A phenylalanine near the end of a helix is the landmark of this site on NusB, a transcription antitermination protein from Parvularcula sp. The binder is a 65-residue minibinder that approaches it with two helices. Every structure and outcome here comes from a prediction model, not from the lab.

Target sequence: MTPDPLQRRLTARLAAVQALYQMDASGAGIDSVVSEFRAHWIGADIDGDRFADADAGFFEDIVRGVVRLQMKIDPAIERRLVSRWTLSRLDATARAILRSGAYELIQHPSTPAAVIADQYVEIAKGFFGEGDEPKFINAALDGLARDIRADEFAGESARRT

Starting binder: GKDELRRLLNRLKGEYEDRAAETTSVAKKKRYKEIVERLHPLLFELAKPGANVEAVAAKVEGALQ

That landmark is the target's Phe127. From the binder's first helix, Arg6 rests against it and Asn10 hydrogen-bonds to its backbone. From the second, His40, Leu43 and Phe44 gather around it, and His40 also hydrogen-bonds to the target's Gln18 and Thr93. Each step makes replacements in the binder and is compared with the best design so far. Only improvements are carried forward.

## Step 1: Asn10Tyr

If we introduce Asn10Tyr, the prediction is much looser binding. Asn10 hydrogen-bonds to the backbone of target Phe127, whereas the tyrosine variant cannot be placed with confidence. A long aromatic side chain probably cannot reproduce that close polar contact.

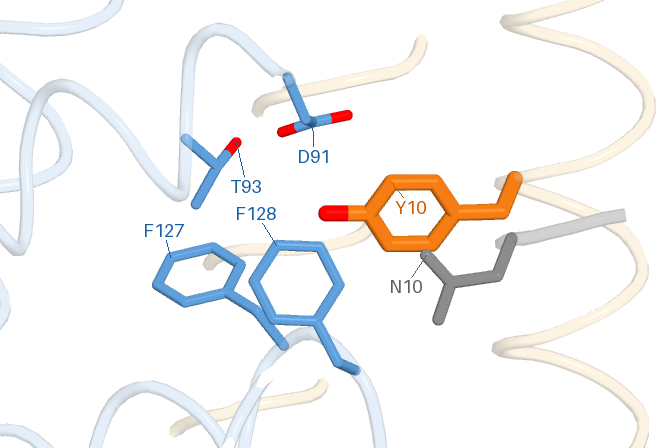
Asn10Tyr near target Asp91, Thr93 and Phe127, with the old side chain gray, the new one orange and target residues blue. Here and below, any dashes link polar atoms that lie close in one sampled model; the description keeps to bonds found in a majority of the models.

## Step 2: Arg6Val

The Arg6Val variant loses predicted affinity. Arginine lies against target Phe127 and Gly129, while valine only grazes that stretch. Binder Glu37 also loses its packing on target Ala25 and Ser26. Valine may lack the reach or the charge that suits this helix end.

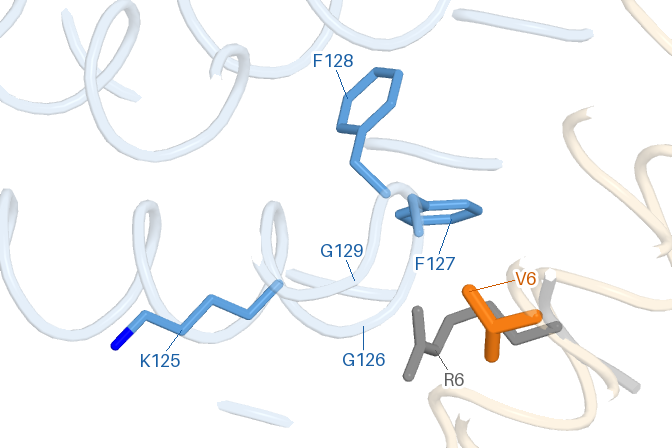
Arg6Val beside target residues Lys125 to Gly129.

## Step 3: Lys13Ile

Model output for Lys13Ile: improved binding to the target. Lysine forms a salt bridge with target Asp91, and isoleucine makes no lasting contact, so the local change does not explain the gain. Elsewhere, binder Phe44 picks up target Phe51, and binder Lys48 pairs with target Asp49, suggesting a small shift in seating. Ile13 is carried forward.

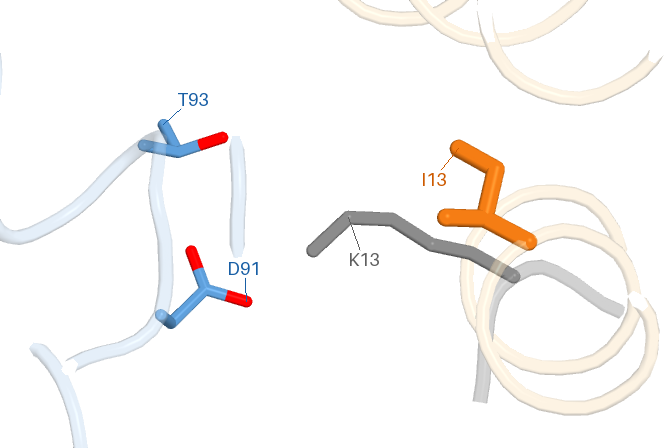
Lys13Ile with target Asp91 and Thr93.

## Step 4: Arg6Met/Leu43Phe/Ala47Phe/Lys48His

Variant Arg6Met/Leu43Phe/Ala47Phe/Lys48His is predicted to be strongly affinity-lowering. The original residues cover the target's Phe127 region and Leu14, with Lys48 also reaching Asp49 and Phe51. The variant has no reliable placement. The added rings could crowd the interface, but no single replacement can be blamed.

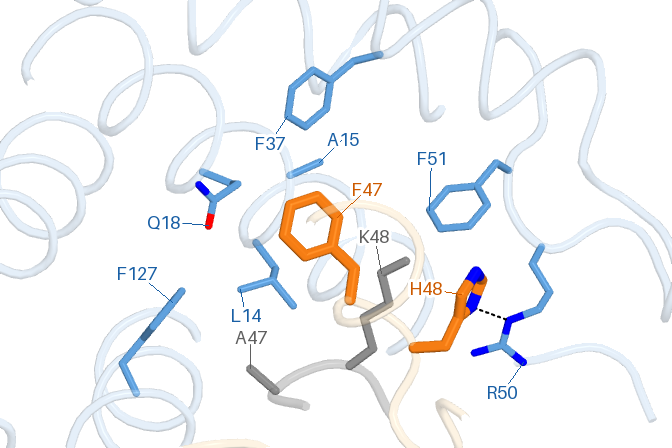
Lys48His and Ala47Phe with target residues including Leu14, Phe51 and Phe127.

## Step 5: Arg6Gln

With Arg6Gln, we see much looser binding in the model. Glutamine trades arginine's packing on target Phe127, Phe128 and Gly129 for hydrogen bonds to the backbone of Lys125, Gly126 and Gly129. The Phe51 and Asp49 contacts gained in step 3 disappear. Like valine, glutamine is shorter and neutral, and a positive charge may better suit the carbonyls exposed at a helix's C-terminal end.

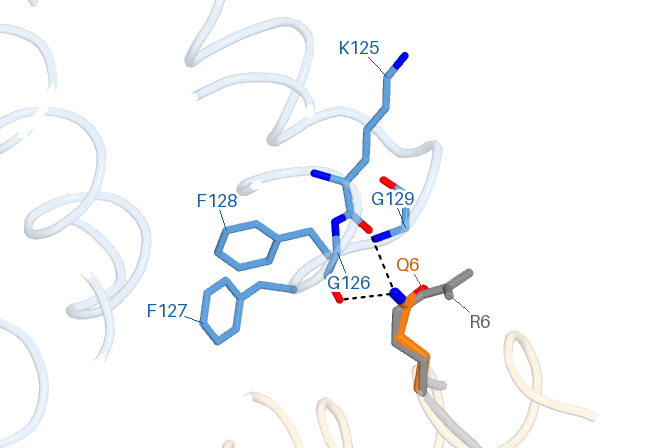
Arg6Gln alongside target Lys125, Gly126, Phe127 and Gly129.

## Step 6: Ala47Val

The Ala47Val variant loses a great deal of predicted affinity. Alanine sits against target Leu14 and Gly126. Valine keeps those contacts and adds Phe127, so the contacts alone do not explain the drop. The gap may be too tight for a branched side chain, and valine is also a poorer helix former.

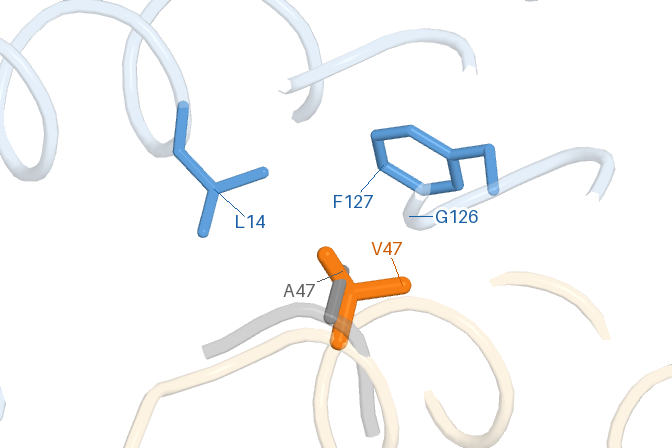
Ala47Val with target Leu14, Gly126 and Phe127.

## Step 7: Phe44Leu

Model output for Phe44Leu: severely impaired binding. Phe44 nestles among target Leu14, Ala15, Gln18, Phe37, Phe51 and Phe127. With leucine, the model finds no convincing arrangement. Being hydrophobic is apparently not enough for this pocket, which seems to need the size and flat face of the ring.

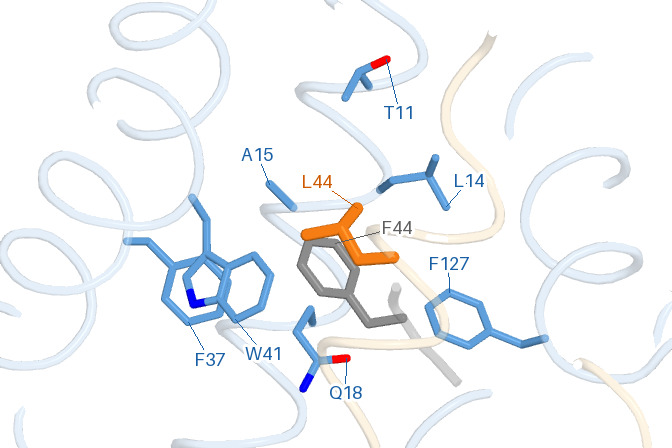
Phe44Leu among target Leu14, Ala15, Gln18, Phe37 and Phe127.

## Step 8: Val36Thr/His40Tyr/Leu43Ile/Phe44Met

Variant Val36Thr/His40Tyr/Leu43Ile/Phe44Met comes out as strongly affinity-lowering in the prediction, and its placement is uncertain. Val36 only brushes target Tyr21, but the other replaced residues all meet Phe127, and His40 supplies the hydrogen bonds to Gln18 and Thr93. Too much changes at once to isolate a cause.

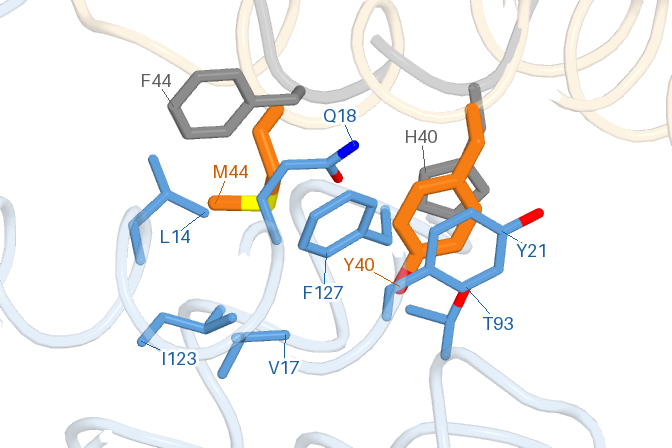
Phe44Met and His40Tyr, laid onto the earlier design's pose, near target Gln18, Tyr21, Thr93 and Phe127.

## Step 9: Phe44Val

If we introduce Phe44Val, we can expect far looser binding. The ring's packing between target Leu14, Phe37 and Phe127 gives way to a complex the model cannot settle on. Valine is smaller even than leucine, so this fits the idea of an underfilled pocket.

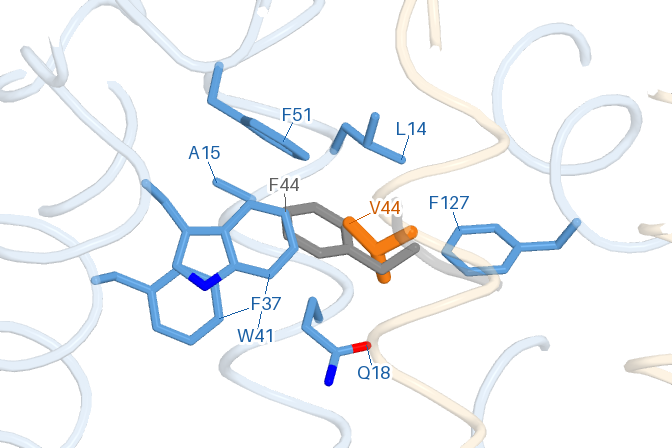
Phe44Val with target Leu14, Gln18, Phe37, Phe51 and Phe127.

## Step 10: Pro41Arg

The Pro41Arg variant gains predicted affinity. Proline hardly reaches target Gln18 and Gln22. Arginine hydrogen-bonds to Gln22, forms a salt bridge with target Glu36 and lies against the target's Trp41. The gain could come from these contacts, from removing a proline inside a helix, or from both. Arg41 joins the best design so far.

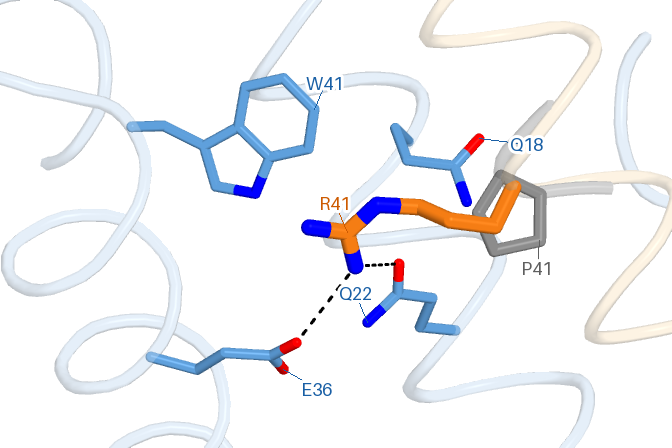
Pro41Arg with target Gln18, Gln22, Glu36 and Trp41.

## Step 11: Leu43Asn

Model output for Leu43Asn: greatly impaired binding. Both side chains touch target Phe127, but binder Arg6 loses its hold on that residue in the variant. A small polar amide is probably a poor substitute for leucine's nonpolar surface against an aromatic ring.

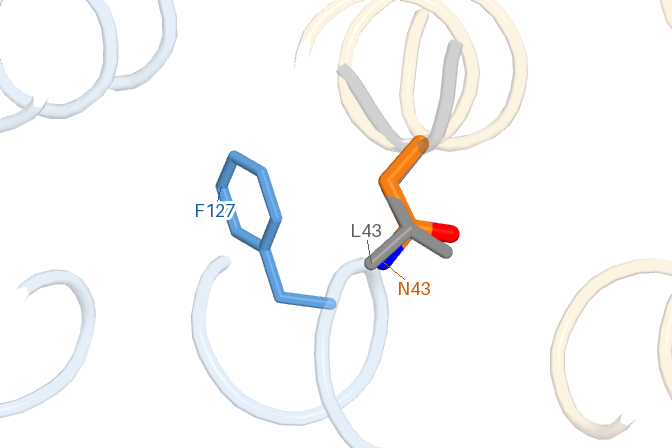
Leu43Asn beside target Phe127.

## Step 12: His40Asp/Arg41Gln/Leu43Tyr/Phe44Tyr

Variant His40Asp/Arg41Gln/Leu43Tyr/Phe44Tyr is computed to be strongly affinity-lowering. The original residues link the binder to target Gln18, Gln22, Glu36, Thr93 and Phe127, and the variant has no dependable fit. Burying an acid and new hydroxyl groups could be costly, though their effects cannot be separated.

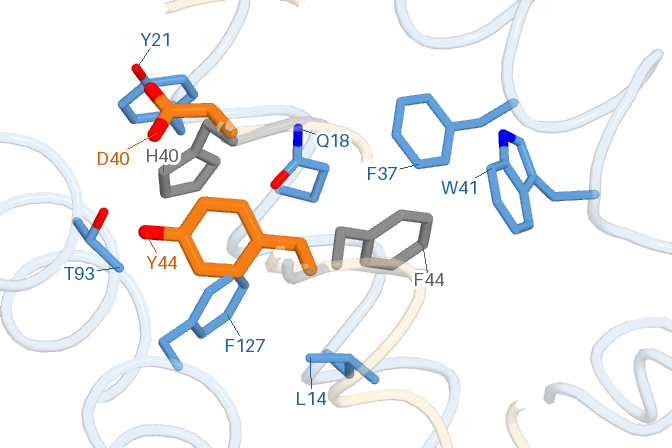
Phe44Tyr and His40Asp, laid onto the earlier design's pose, near target Leu14, Gln18, Thr93 and Phe127.

## Step 13: Arg6Phe/His40Ser/Arg41Ile/Ala47Asn

With Arg6Phe/His40Ser/Arg41Ile/Ala47Asn, predicted binding is much looser, and the model cannot position the binder confidently. The set removes the histidine spanning target Gln18, Tyr21 and Thr93, along with the arginine paired to Glu36. It also alters positions 6 and 47, each already sensitive alone, so there are several plausible causes.

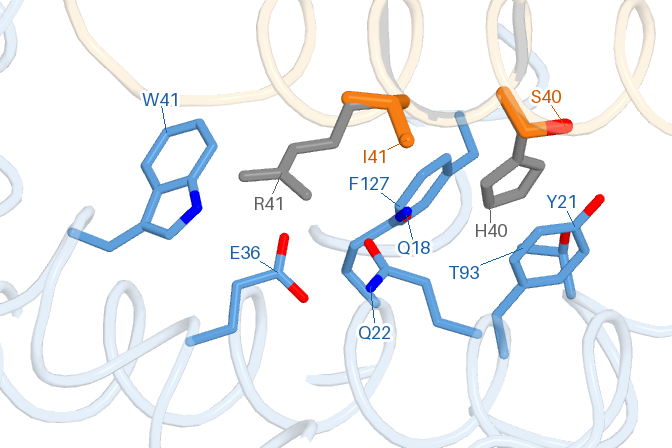
His40Ser and Arg41Ile, laid onto the earlier design's pose, near target Gln18, Tyr21, Glu36 and Thr93.

## Step 14: Glu45Met

The Glu45Met variant roughly keeps its predicted affinity. Glutamate rests on target Trp41, whereas methionine just skims target Asp47. This looks like a tolerant edge position, and Glu45 stays.

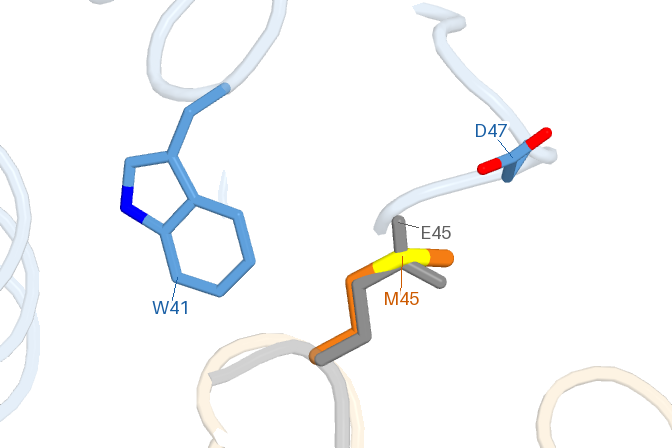
Glu45Met with target Trp41 and Asp47.

## Step 15: Arg6Lys/Phe44Tyr/Lys48Arg/Pro49Asp

Model output for Arg6Lys/Phe44Tyr/Lys48Arg/Pro49Asp: heavily impaired binding, with no trustworthy pose. Beforehand, Arg6 and Phe44 meet target Phe127, Lys48 lies on Trp41 and Phe51, and Pro49 grazes Gln7, Thr11 and Arg50. A tyrosine hydroxyl in the largely nonpolar pocket is a suspect, as in step 12, but it is never tested alone.

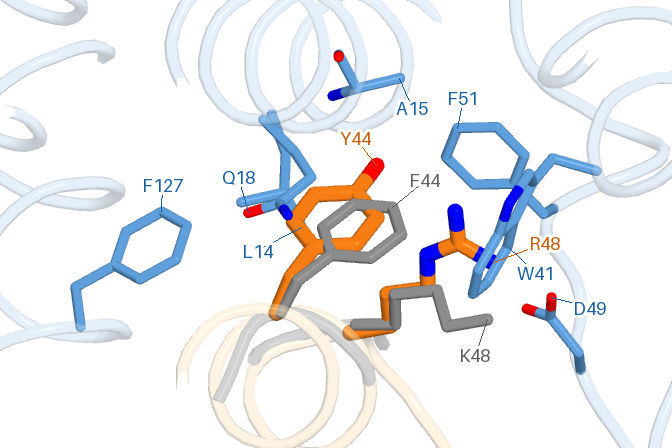
Phe44Tyr and Lys48Arg, laid onto the earlier design's pose, near target Leu14, Trp41, Phe51 and Phe127.

## Step 16: Asp3Glu/Ile13Lys/Glu37Gln/Lys48Leu

Variant Asp3Glu/Ile13Lys/Glu37Gln/Lys48Leu is predicted to be affinity-enhancing. Gln37 keeps the packing on target Ala25 and Ser26 and adds a hydrogen bond to the Ala25 backbone, for which its amide has a donor that glutamate lacks. Leu48 leaves target Trp41 and Phe51 for the nonpolar Leu14, and binder Pro49 settles against target Gln7.

Position 3 makes no persistent contact either way. The restored Lys13 only brushes target Tyr21 and Asp91, without its original salt bridge, and binder Arg6 loses its packing on Phe127 and Gly129. Gln37 and Leu48 are plausible contributors, but the credit belongs to the whole set, which is carried forward.

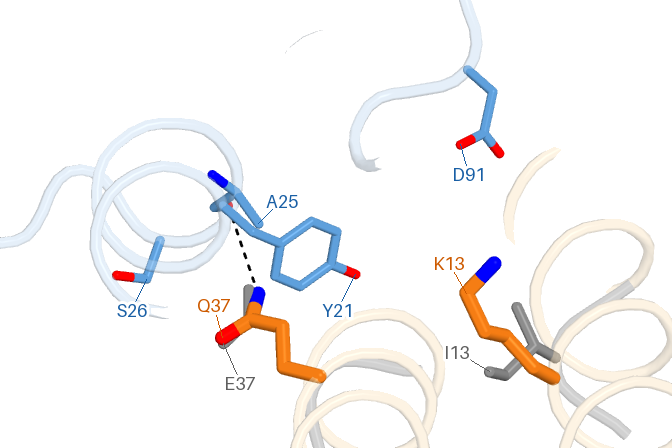
Glu37Gln and Ile13Lys with target Tyr21, Ala25, Ser26 and Asp91.

## Step 17: Arg41Leu

If we introduce Arg41Leu, modelled binding stays about steady. Leucine gives up the hydrogen bond to target Gln22 and the salt bridge to Glu36, while keeping contact with Gln18 and adding Trp41. The charge is therefore dispensable here, and step 10 may owe more to replacing proline with a longer, helix-friendly residue. Arg41 stays.

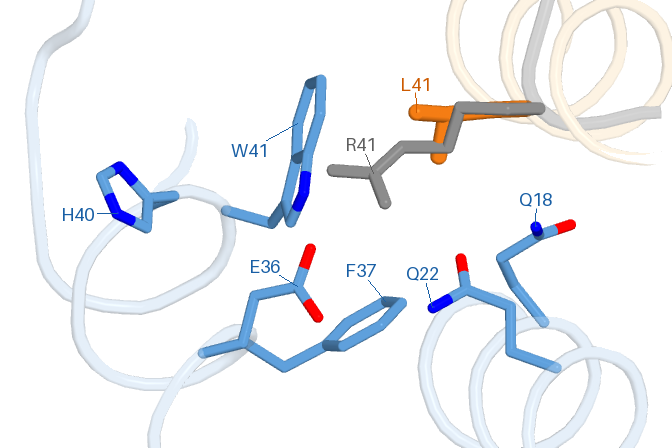
Arg41Leu with target Gln18, Gln22, Glu36 and Trp41.

## Step 18: Arg6Ser/Arg41Phe/Phe44Leu/Pro49Gln

The Arg6Ser/Arg41Phe/Phe44Leu/Pro49Gln variant loses much of its predicted affinity and cannot be placed reliably. It changes the residues that hydrogen-bond to the target's Gly126 backbone, pair with Glu36, fill the pocket by Phe37 and touch Gln7. Phe44Leu alone caused a large drop in step 7, so it may be enough to account for this one.

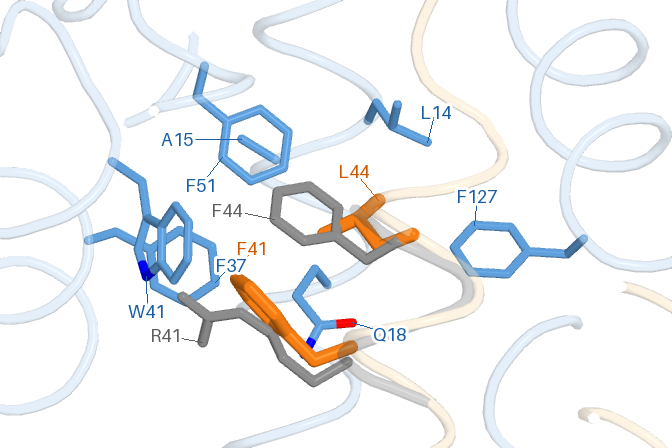
Phe44Leu and Arg41Phe with target Leu14, Gln18, Phe37, Trp41 and Phe127.

## Step 19: Leu43Met

Model output for Leu43Met: essentially unaltered binding. Methionine lies against target Phe127 just as leucine does. Together with the asparagine result, this suggests that nonpolar character matters more here than exact shape. Leu43 stays.

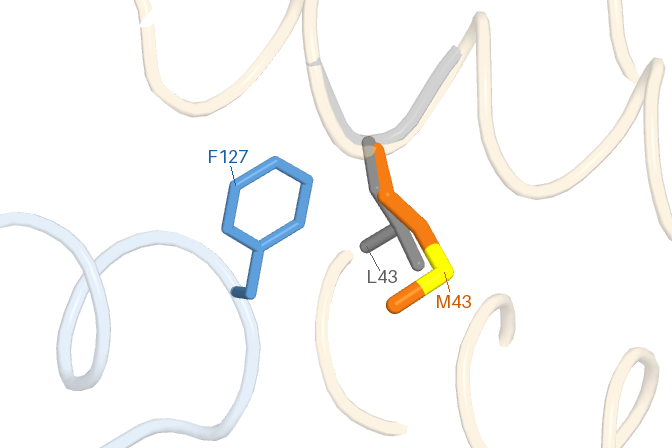
Leu43Met against target Phe127.

## What the predictions favor

The best design overall comes from step 16. Its interface is confidently modelled, and it is predicted to bind far better than the starting binder. It carries Asp3Glu/Glu37Gln/Pro41Arg/Lys48Leu, with position 13 back at lysine.

Final binder: GKEELRRLLNRLKGEYEDRAAETTSVAKKKRYKEIVQRLHRLLFELALPGANVEAVAAKVEGALQ

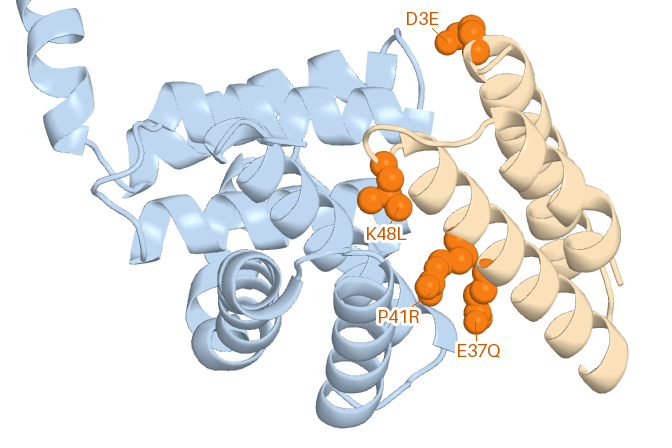
The whole final complex, with the target pale blue, the binder pale orange and the side chains that differ from the start as orange spheres.

The predictions favor a compact, mostly nonpolar core around the target's Phe127 and Leu14. On the binder, that means phenylalanine at 44, leucine or methionine at 43, and a small alanine at 47. His40 links this core to target Gln18 and Thr93, though it is only ever replaced in combinations, so its own contribution is uncertain.

At the target's helix end, the model favors Arg6 and Asn10, which in the final design hydrogen-bond to the backbone of Gly126 and Phe127. Around the rim, arginine beats proline at binder position 41, and leucine does about as well as arginine. Gln37 by target Ala25 and Leu48 by target Leu14 are favored as part of a set. Position 45 accepts methionine, and the salt bridge from position 13 to target Asp91 appears unnecessary.

The changes to avoid, on these predictions, are a smaller aliphatic residue at 44, a small polar one at 43, added bulk at 47 or 10, and a shorter neutral side chain at 6. Every variant that replaces several core residues at once also fares much worse.